Engineer: How does a binder cover a site where greasy side chains lie among charged ones, without burying a charge unpaired? The target is a DUF1330 domain-containing protein from Maritimibacter.

Its sequence is: MGYEIEMRLWVRPGEDAGFQDYGSRTVAIMARHGARLLDVARPDAVNGPQEILRLRFPSQEAFGAYREDPALAALSDLRARVVKKTEVTA

The starting minibinder, 92 residues long, is: MSSREEVERKIREALEAIEERVKRGEKITFDVLEEIYEEVGFEFSLLADPDIFDYAIEIAYEFFKPNIDPKEGENLLRMLRLFFAFQIGKLQ

Here is the predicted structure of the unmutated complex.
């Protein structure tokens, strides 16, 4: 039940500390939208993502609300500095 | 005992429980972390203070640094940071 997603994140070189901060801020916002953090993986693949999150939101609408949260938009400059690429699959 | 000393004691108790499960070969998931912290009696509202949050992470880093493979330790610290932040988000 619920809306399960996988987020794959590529981190910009040298921005590991800022990326950790960004992650902490975003999962706190996700929690306010009823998300549940299921798993975290940090693969060693050269051209692959540096982090993979598995999450469950109560609904697709809840995930949509998270994406439109002004608190998330407020992190856009930090995100641009530390995140190279994001892939989301449901 | 001070609020900071109480937080430190609870963090160390939780870290010991985590290490014991790892030694038994258990995969540490977010459900396991929640279970451990409930058993220890830890209140996550104390970590809403950024200085206390950062201190808790430093305690965890020093706790695991000598005890496990560095890569395994980095992964576990990442899980703990996200776990704390997520639980604080649930309180809001």
């Amino acid at each position: 039940m619920g809306y399960e997603i996988e987020m794959r994140l590529w981190v910009r070189p040298g921005e590991d500390a800022g990326f950790q901060d960004y992650g902490s801020r975003t999962v706190a916002i996700m929690a306010r939208h009823g998300a549940r953090l299921l798993d975290v993986a940090r693969p060693d693949a050269v051209n692959g993502p540096q982090e993979i999150l598995r999450l469950r939101f109560p609904s697709q609408e809840a995930f949509g609300a998270y994406r439109e949260d002004p608190a998330l938009a407020a992190l856009s400059d930090l995100r641009a500095r530390v995140v190279k690429k994001t892939e989301v699959t449901a | 005992m001070s609020s900071r000393e109480e937080v430190e004691r609870k963090i160390r108790e939780a870290l010991e429980a985590i290490e014991e499960r790892v030694k038994r070969g258990e995969k540490i998931t977010f459900d396991v972390l929640e279970e451990i912290y409930e058993e220890v009696g830890f209140e996550f509202s104390l970590l809403a203070d950024p200085d206390i949050f950062d201190y808790a992470i430093e305690i965890a880093y020093e706790f695991f640094k000598p005890n496990i493979d560095p890569k395994e330790g980095e992964n576990l610290l990442r899980m703990l940071r996200l776990f704390f932040a997520f639980q604080i988000g649930k309180l809001q």

Analyst: The binder sets its second and fifth helices against a helix and the neighboring strands of the target. Every structure and effect on binding here is computed, not measured. Each design is made from, and compared with, the best so far, called the reference.

Engineer: What does F86Y do in the binder's fifth helix?

Analyst: F86 rests on target V27, A31, A35, R36 and L37. The substitution is predicted to impair binding. The binder adopts another pose, with Y86 against target G23, S24, V27, L37 and L53 and hydrogen-bonded to E51. The hydroxyl may suit the original, largely apolar patch poorly.

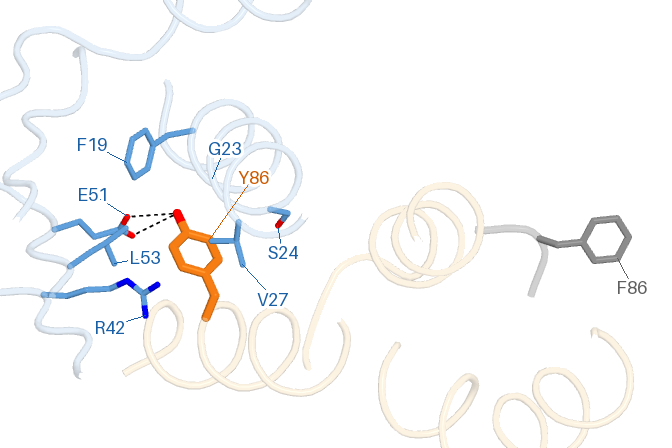
F86Y near target V27, E51 and L53, with the old binder laid onto the new pose, the old side chain gray, the new orange and target residues blue. Here and below, any dashes link polar atoms that lie close in one sampled model; the text counts only contacts that most of the models share.

Engineer: And F30W with L82V?

Analyst: F30, in the second helix, touches target L37 and V40, while L82, in the fifth, meets target G23, V27 and V40. The pair is predicted to destabilize the complex greatly. W30 hydrogen-bonds to the backbone of target L37, and V82 touches V27 and L37. Neither reaches V40, so lost packing may be responsible.

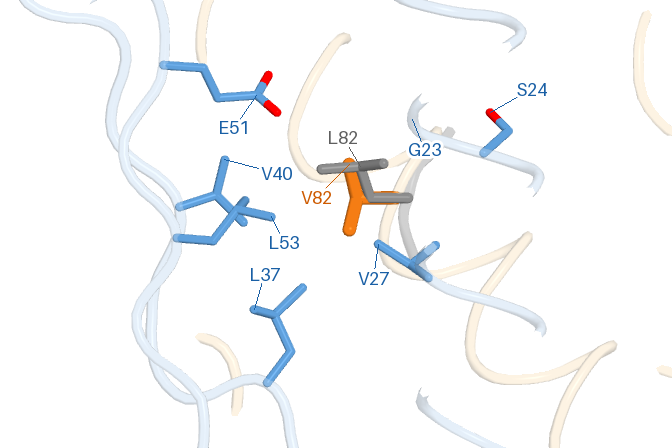
L82V beside target V27, L37 and V40.

Engineer: What about F30L with K90H?

Analyst: F30 covers target L37 and V40, and K90, late in the fifth helix, grazes target A31. This design is predicted to diminish binding. L30 lies along target L37, L38 and D39, and H90 meets A31 and hydrogen-bonds to the A35 backbone. These contacts don't explain the decline.

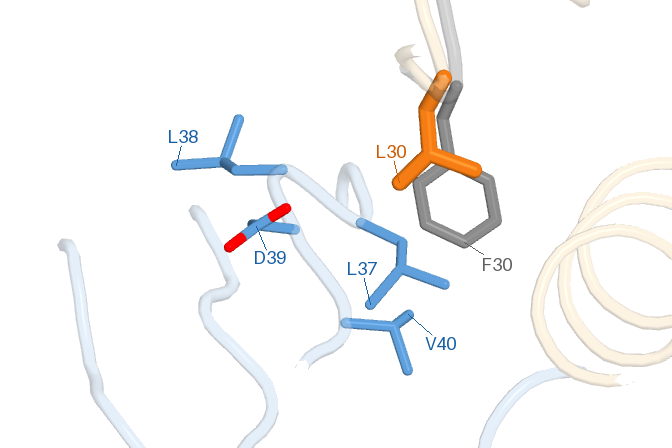
F30L beside target L37, L38, D39 and V40.

Engineer: How does G89I fare?

Analyst: G89, in the fifth helix, skims target A28, A31 and R32. Isoleucine is predicted to be very harmful. It touches A28, but binder L82 loses target G23 and binder Q92 loses target R32. The added bulk probably pries the helix away.

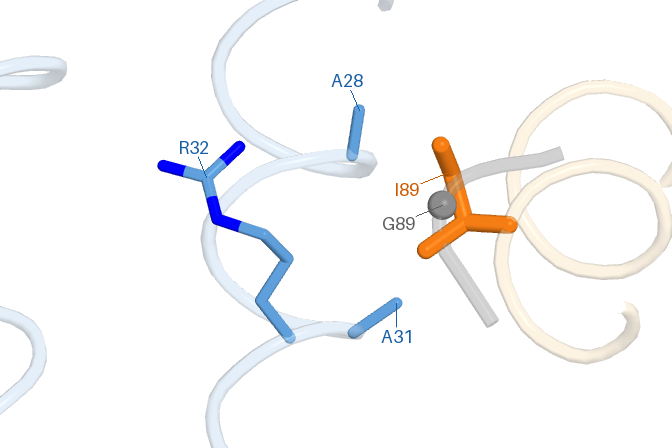
G89I facing target A28, A31 and R32.

Engineer: What about F30I with P70K?

Analyst: F30 sits on target L37 and V40, while P70, early in the fifth helix, has no lasting contact. The pair is predicted to improve binding and becomes the reference. I30 rests on target L37 and L38, and K70 stays free. Binder E34 gains a salt bridge to target R36, but that also appears in losing designs. Isoleucine may fit the strand better, or removing proline may help the helix; the effects can't be separated.

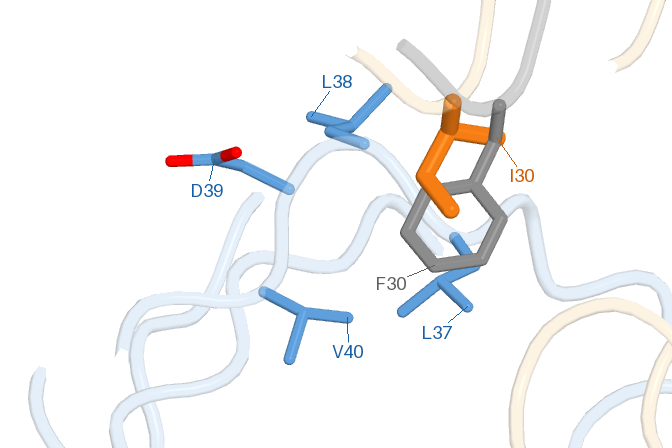
F30I beside target L37, L38 and V40.

Engineer: And G89P with K90R?

Analyst: Both old residues brush target A31, and G89 also A28 and R32. These substitutions are predicted to impair binding severely. P89 holds no contact, R90 meets target A28, and binder R78 and L82 lose their links to the target's Q20 backbone and G23, respectively. Proline plausibly distorts the helix.

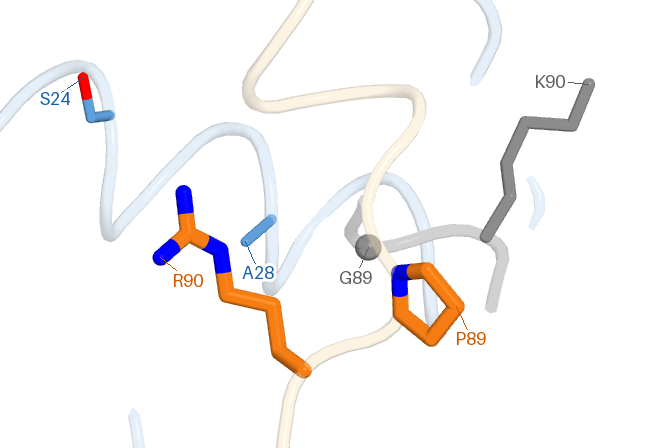
G89P and K90R near target S24 and A28, with the old binder laid onto the new pose.

Engineer: What happens with M79W and R81V?

Analyst: In the fifth helix, M79 lightly touches target V40 and R81 hydrogen-bonds to target Q20. The combination is predicted to destabilize the complex greatly. No reliable pose emerges, so contacts can't supply a reason.

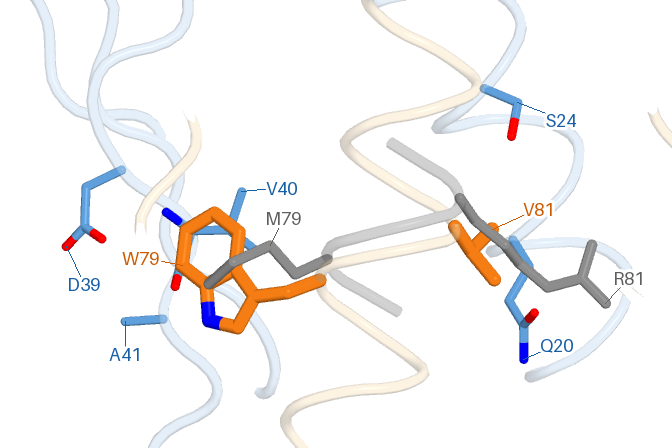
M79W and R81V near target Q20 and V40, with the variant laid onto the earlier pose.

Engineer: And G89M?

Analyst: The glycine only just reaches target A28, A31 and R32. Methionine is predicted to diminish binding sharply. It lies on A28 and A31, but the binder's hydrogen bonds to target Q20 vanish, as does its contact with G23. Even a flexible side chain seems too large here.

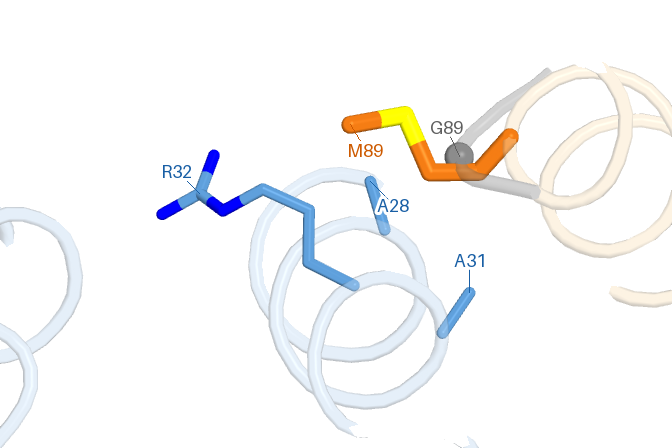
G89M facing target A28, A31 and R32.

Engineer: What does R78W do?

Analyst: R78, in the fifth helix, lies against target F19, Q20 and the like-charged R42, bonding to the Q20 backbone and forming a salt bridge with E51. Tryptophan is predicted to boost binding and joins the reference. W78 keeps that packing and hydrogen-bonds to E51, though binder R81 loses its bond to Q20. In this setting, the indole may help by partnering E51 and covering the patch without repelling R42.

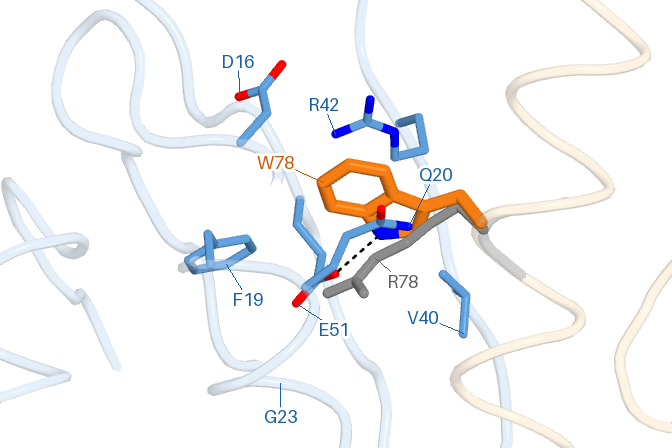
R78W among target F19, Q20, R42 and E51.

Engineer: How about D31E with K90R?

Analyst: D31, in the second helix, forms a salt bridge with target R36, and K90 grazes target A31. The pair is predicted to be harmless but no better, so the reference stays. E31 loses the bridge, while R90 settles on A31 and binder I30 adds target D39. Losses and gains may cancel.

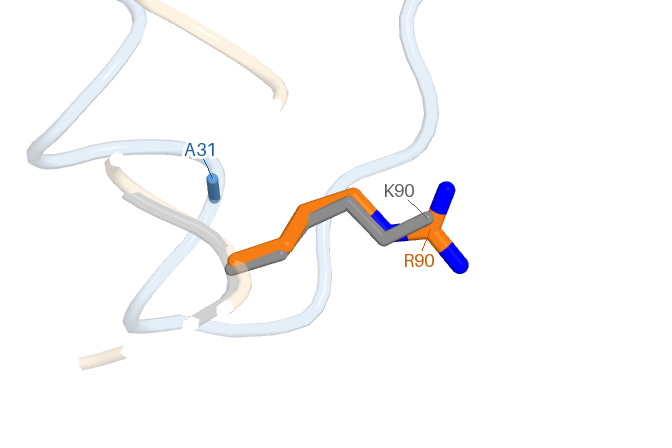
K90R beside target A31.

Engineer: And K71Y with W78L?

Analyst: K71, in the fifth helix, pairs with the target's loop residue D44, while W78 engages target F19, Q20, R42 and E51. This design is predicted to impair binding. Y71 finds no steady partner, and L78 touches target V40, R42 and E51 but drops F19, Q20 and the hydrogen bond. Either position could account for the decline.

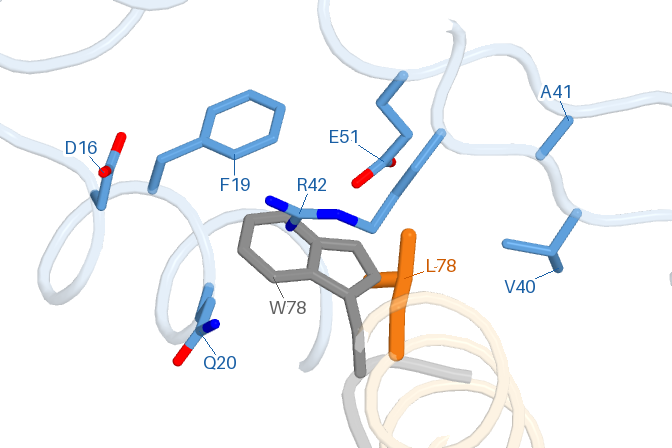
W78L among target F19, V40, R42 and E51.

Engineer: What of E34L with K90R?

Analyst: E34, in the second helix, pairs with target R36, and K90 skims target A31. Binding is predicted to be essentially unchanged, and the reference holds. L34 has no steady contact, R90 rests on A31, and binder K71 parts from target D44. These salt bridges may contribute little.

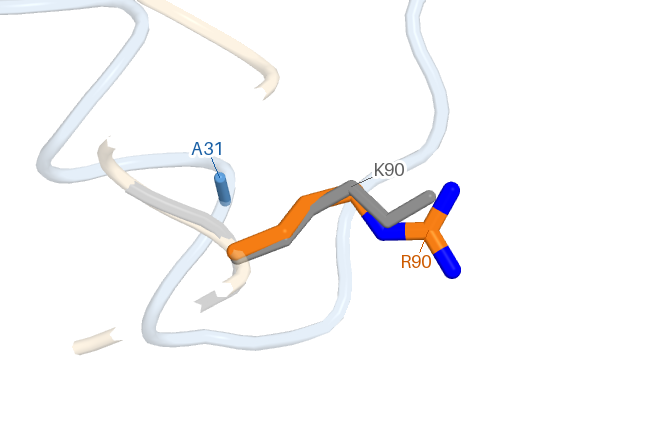
K90R next to target A31.

Engineer: What about L82Y with F86A?

Analyst: L82 touches target G23, V27 and V40, and F86 covers target V27, A31 and A35 through L37. Together the substitutions are predicted to stabilize the complex, and both enter the reference. Y82 keeps the leucine's partners, adds target S24 and L53, and hydrogen-bonds to E51, while A86 retains only L37. Y82 occupies much the same site that Y86 found in the altered pose, suggesting that it suits a ring tipped with a hydroxyl. Alanine may make room, but neither substitution is tested alone.

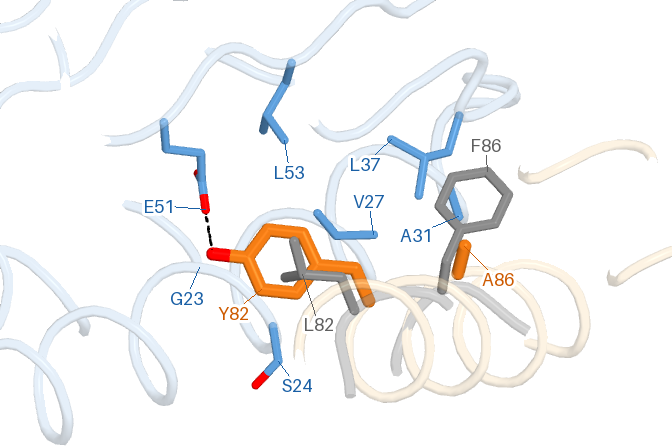
L82Y and F86A among target V27, L37, E51 and L53.

Engineer: And W78D with K90D?

Analyst: W78 spans target F19, Q20 and R42 and bonds to E51, while K90 brushes target A31. The pair is predicted to be very harmful. D78 gains a salt bridge with R42 but loses F19 and E51, and D90 still hardly reaches A31. A short carboxylate near the acidic E51 is a plausible cause, though D90 may contribute.

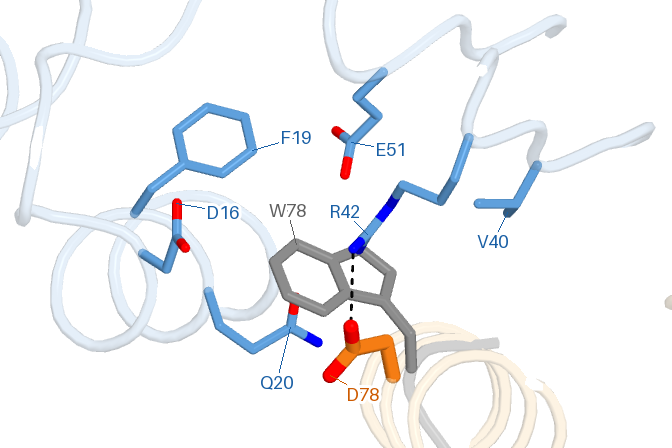
W78D among target F19, Q20, R42 and E51.

Engineer: How do Y82Q and K90R fare?

Analyst: Y82 nestles among target G23, S24, V27, V40, E51 and L53, and K90 grazes target A31. This design is predicted to diminish binding. Q82 keeps only V40 and the hydrogen bond to E51, which suggests that the ring's packing matters. However, R90 also approaches target R36 and may repel it.

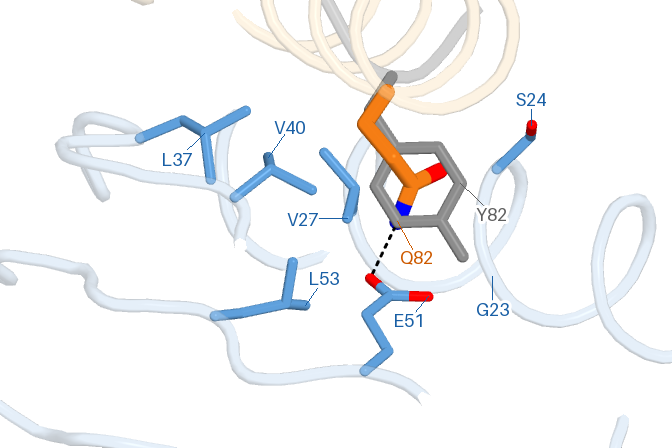
Y82Q among target V27, V40, E51 and L53.

Engineer: What does W78R do now?

Analyst: W78 still contacts target F19, Q20, R42 and E51. The reversal is predicted to be harmless, with no gain, so the reference keeps tryptophan. R78 forms salt bridges with target D16 and E51, perhaps offsetting repulsion from R42. Tryptophan's earlier advantage seems to depend on the surrounding binder residues.

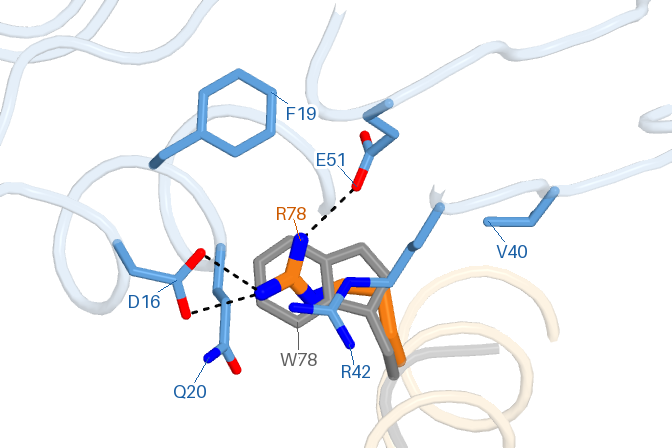
W78R among target D16, R42 and E51.

Engineer: And D31P with F83I?

Analyst: D31 pairs with target R36, and F83, in the fifth helix, lightly touches target L37. The combination is predicted to destabilize the complex. P31 merely brushes target L38, I83 holds no contact, and binder A86 and Q92 lose their packing on the target. Proline may disturb the second helix, or F83 may support the binder's fold.

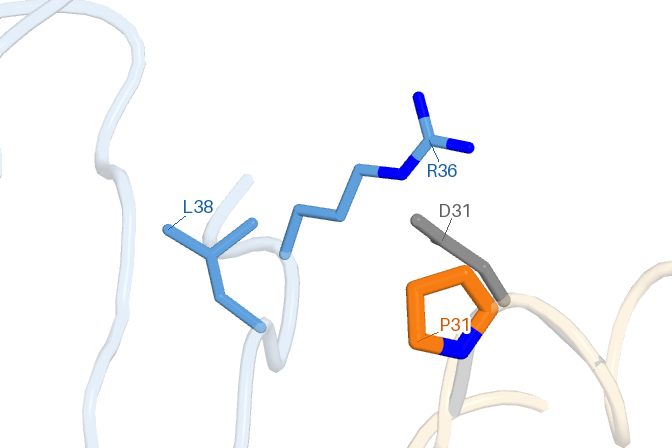
D31P near target R36 and L38.

Engineer: Which design comes out best overall?

Analyst: The one carrying F30I, P70K, R78W, L82Y and F86A. It is predicted to improve binding greatly over the start, with a confidently modelled interface.

Its sequence is: MSSREEVERKIREALEAIEERVKRGEKITIDVLEEIYEEVGFEFSLLADPDIFDYAIEIAYEFFKPNIDKKEGENLLWMLRYFFAAQIGKLQ

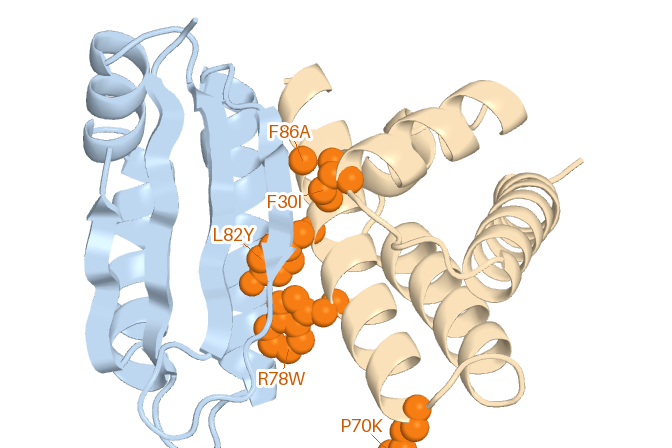
The final complex, with the target pale blue, the binder pale orange and side chains that differ from the start as orange spheres.

Engineer: So what does this target want from a binder?

Analyst: The predictions favor side chains at binder positions 78 and 82 that pack broadly while offering target E51 a polar partner: tryptophan or arginine at 78, and tyrosine at 82 alongside alanine at 86. Isoleucine at 30, favored together with lysine at 70, covers target L37 and L38. Around this center, binder R81 meets target Q20, K71 meets D44, and D31 and E34 meet R36, though either acid appears replaceable when 90 is arginine.

They also favor keeping glycine at binder position 89, where the helices pass closely, and avoiding tyrosine at 86. Smaller residues at 78 or 82 and prolines at 31 or 89 look unfavorable too, although that evidence comes from paired substitutions.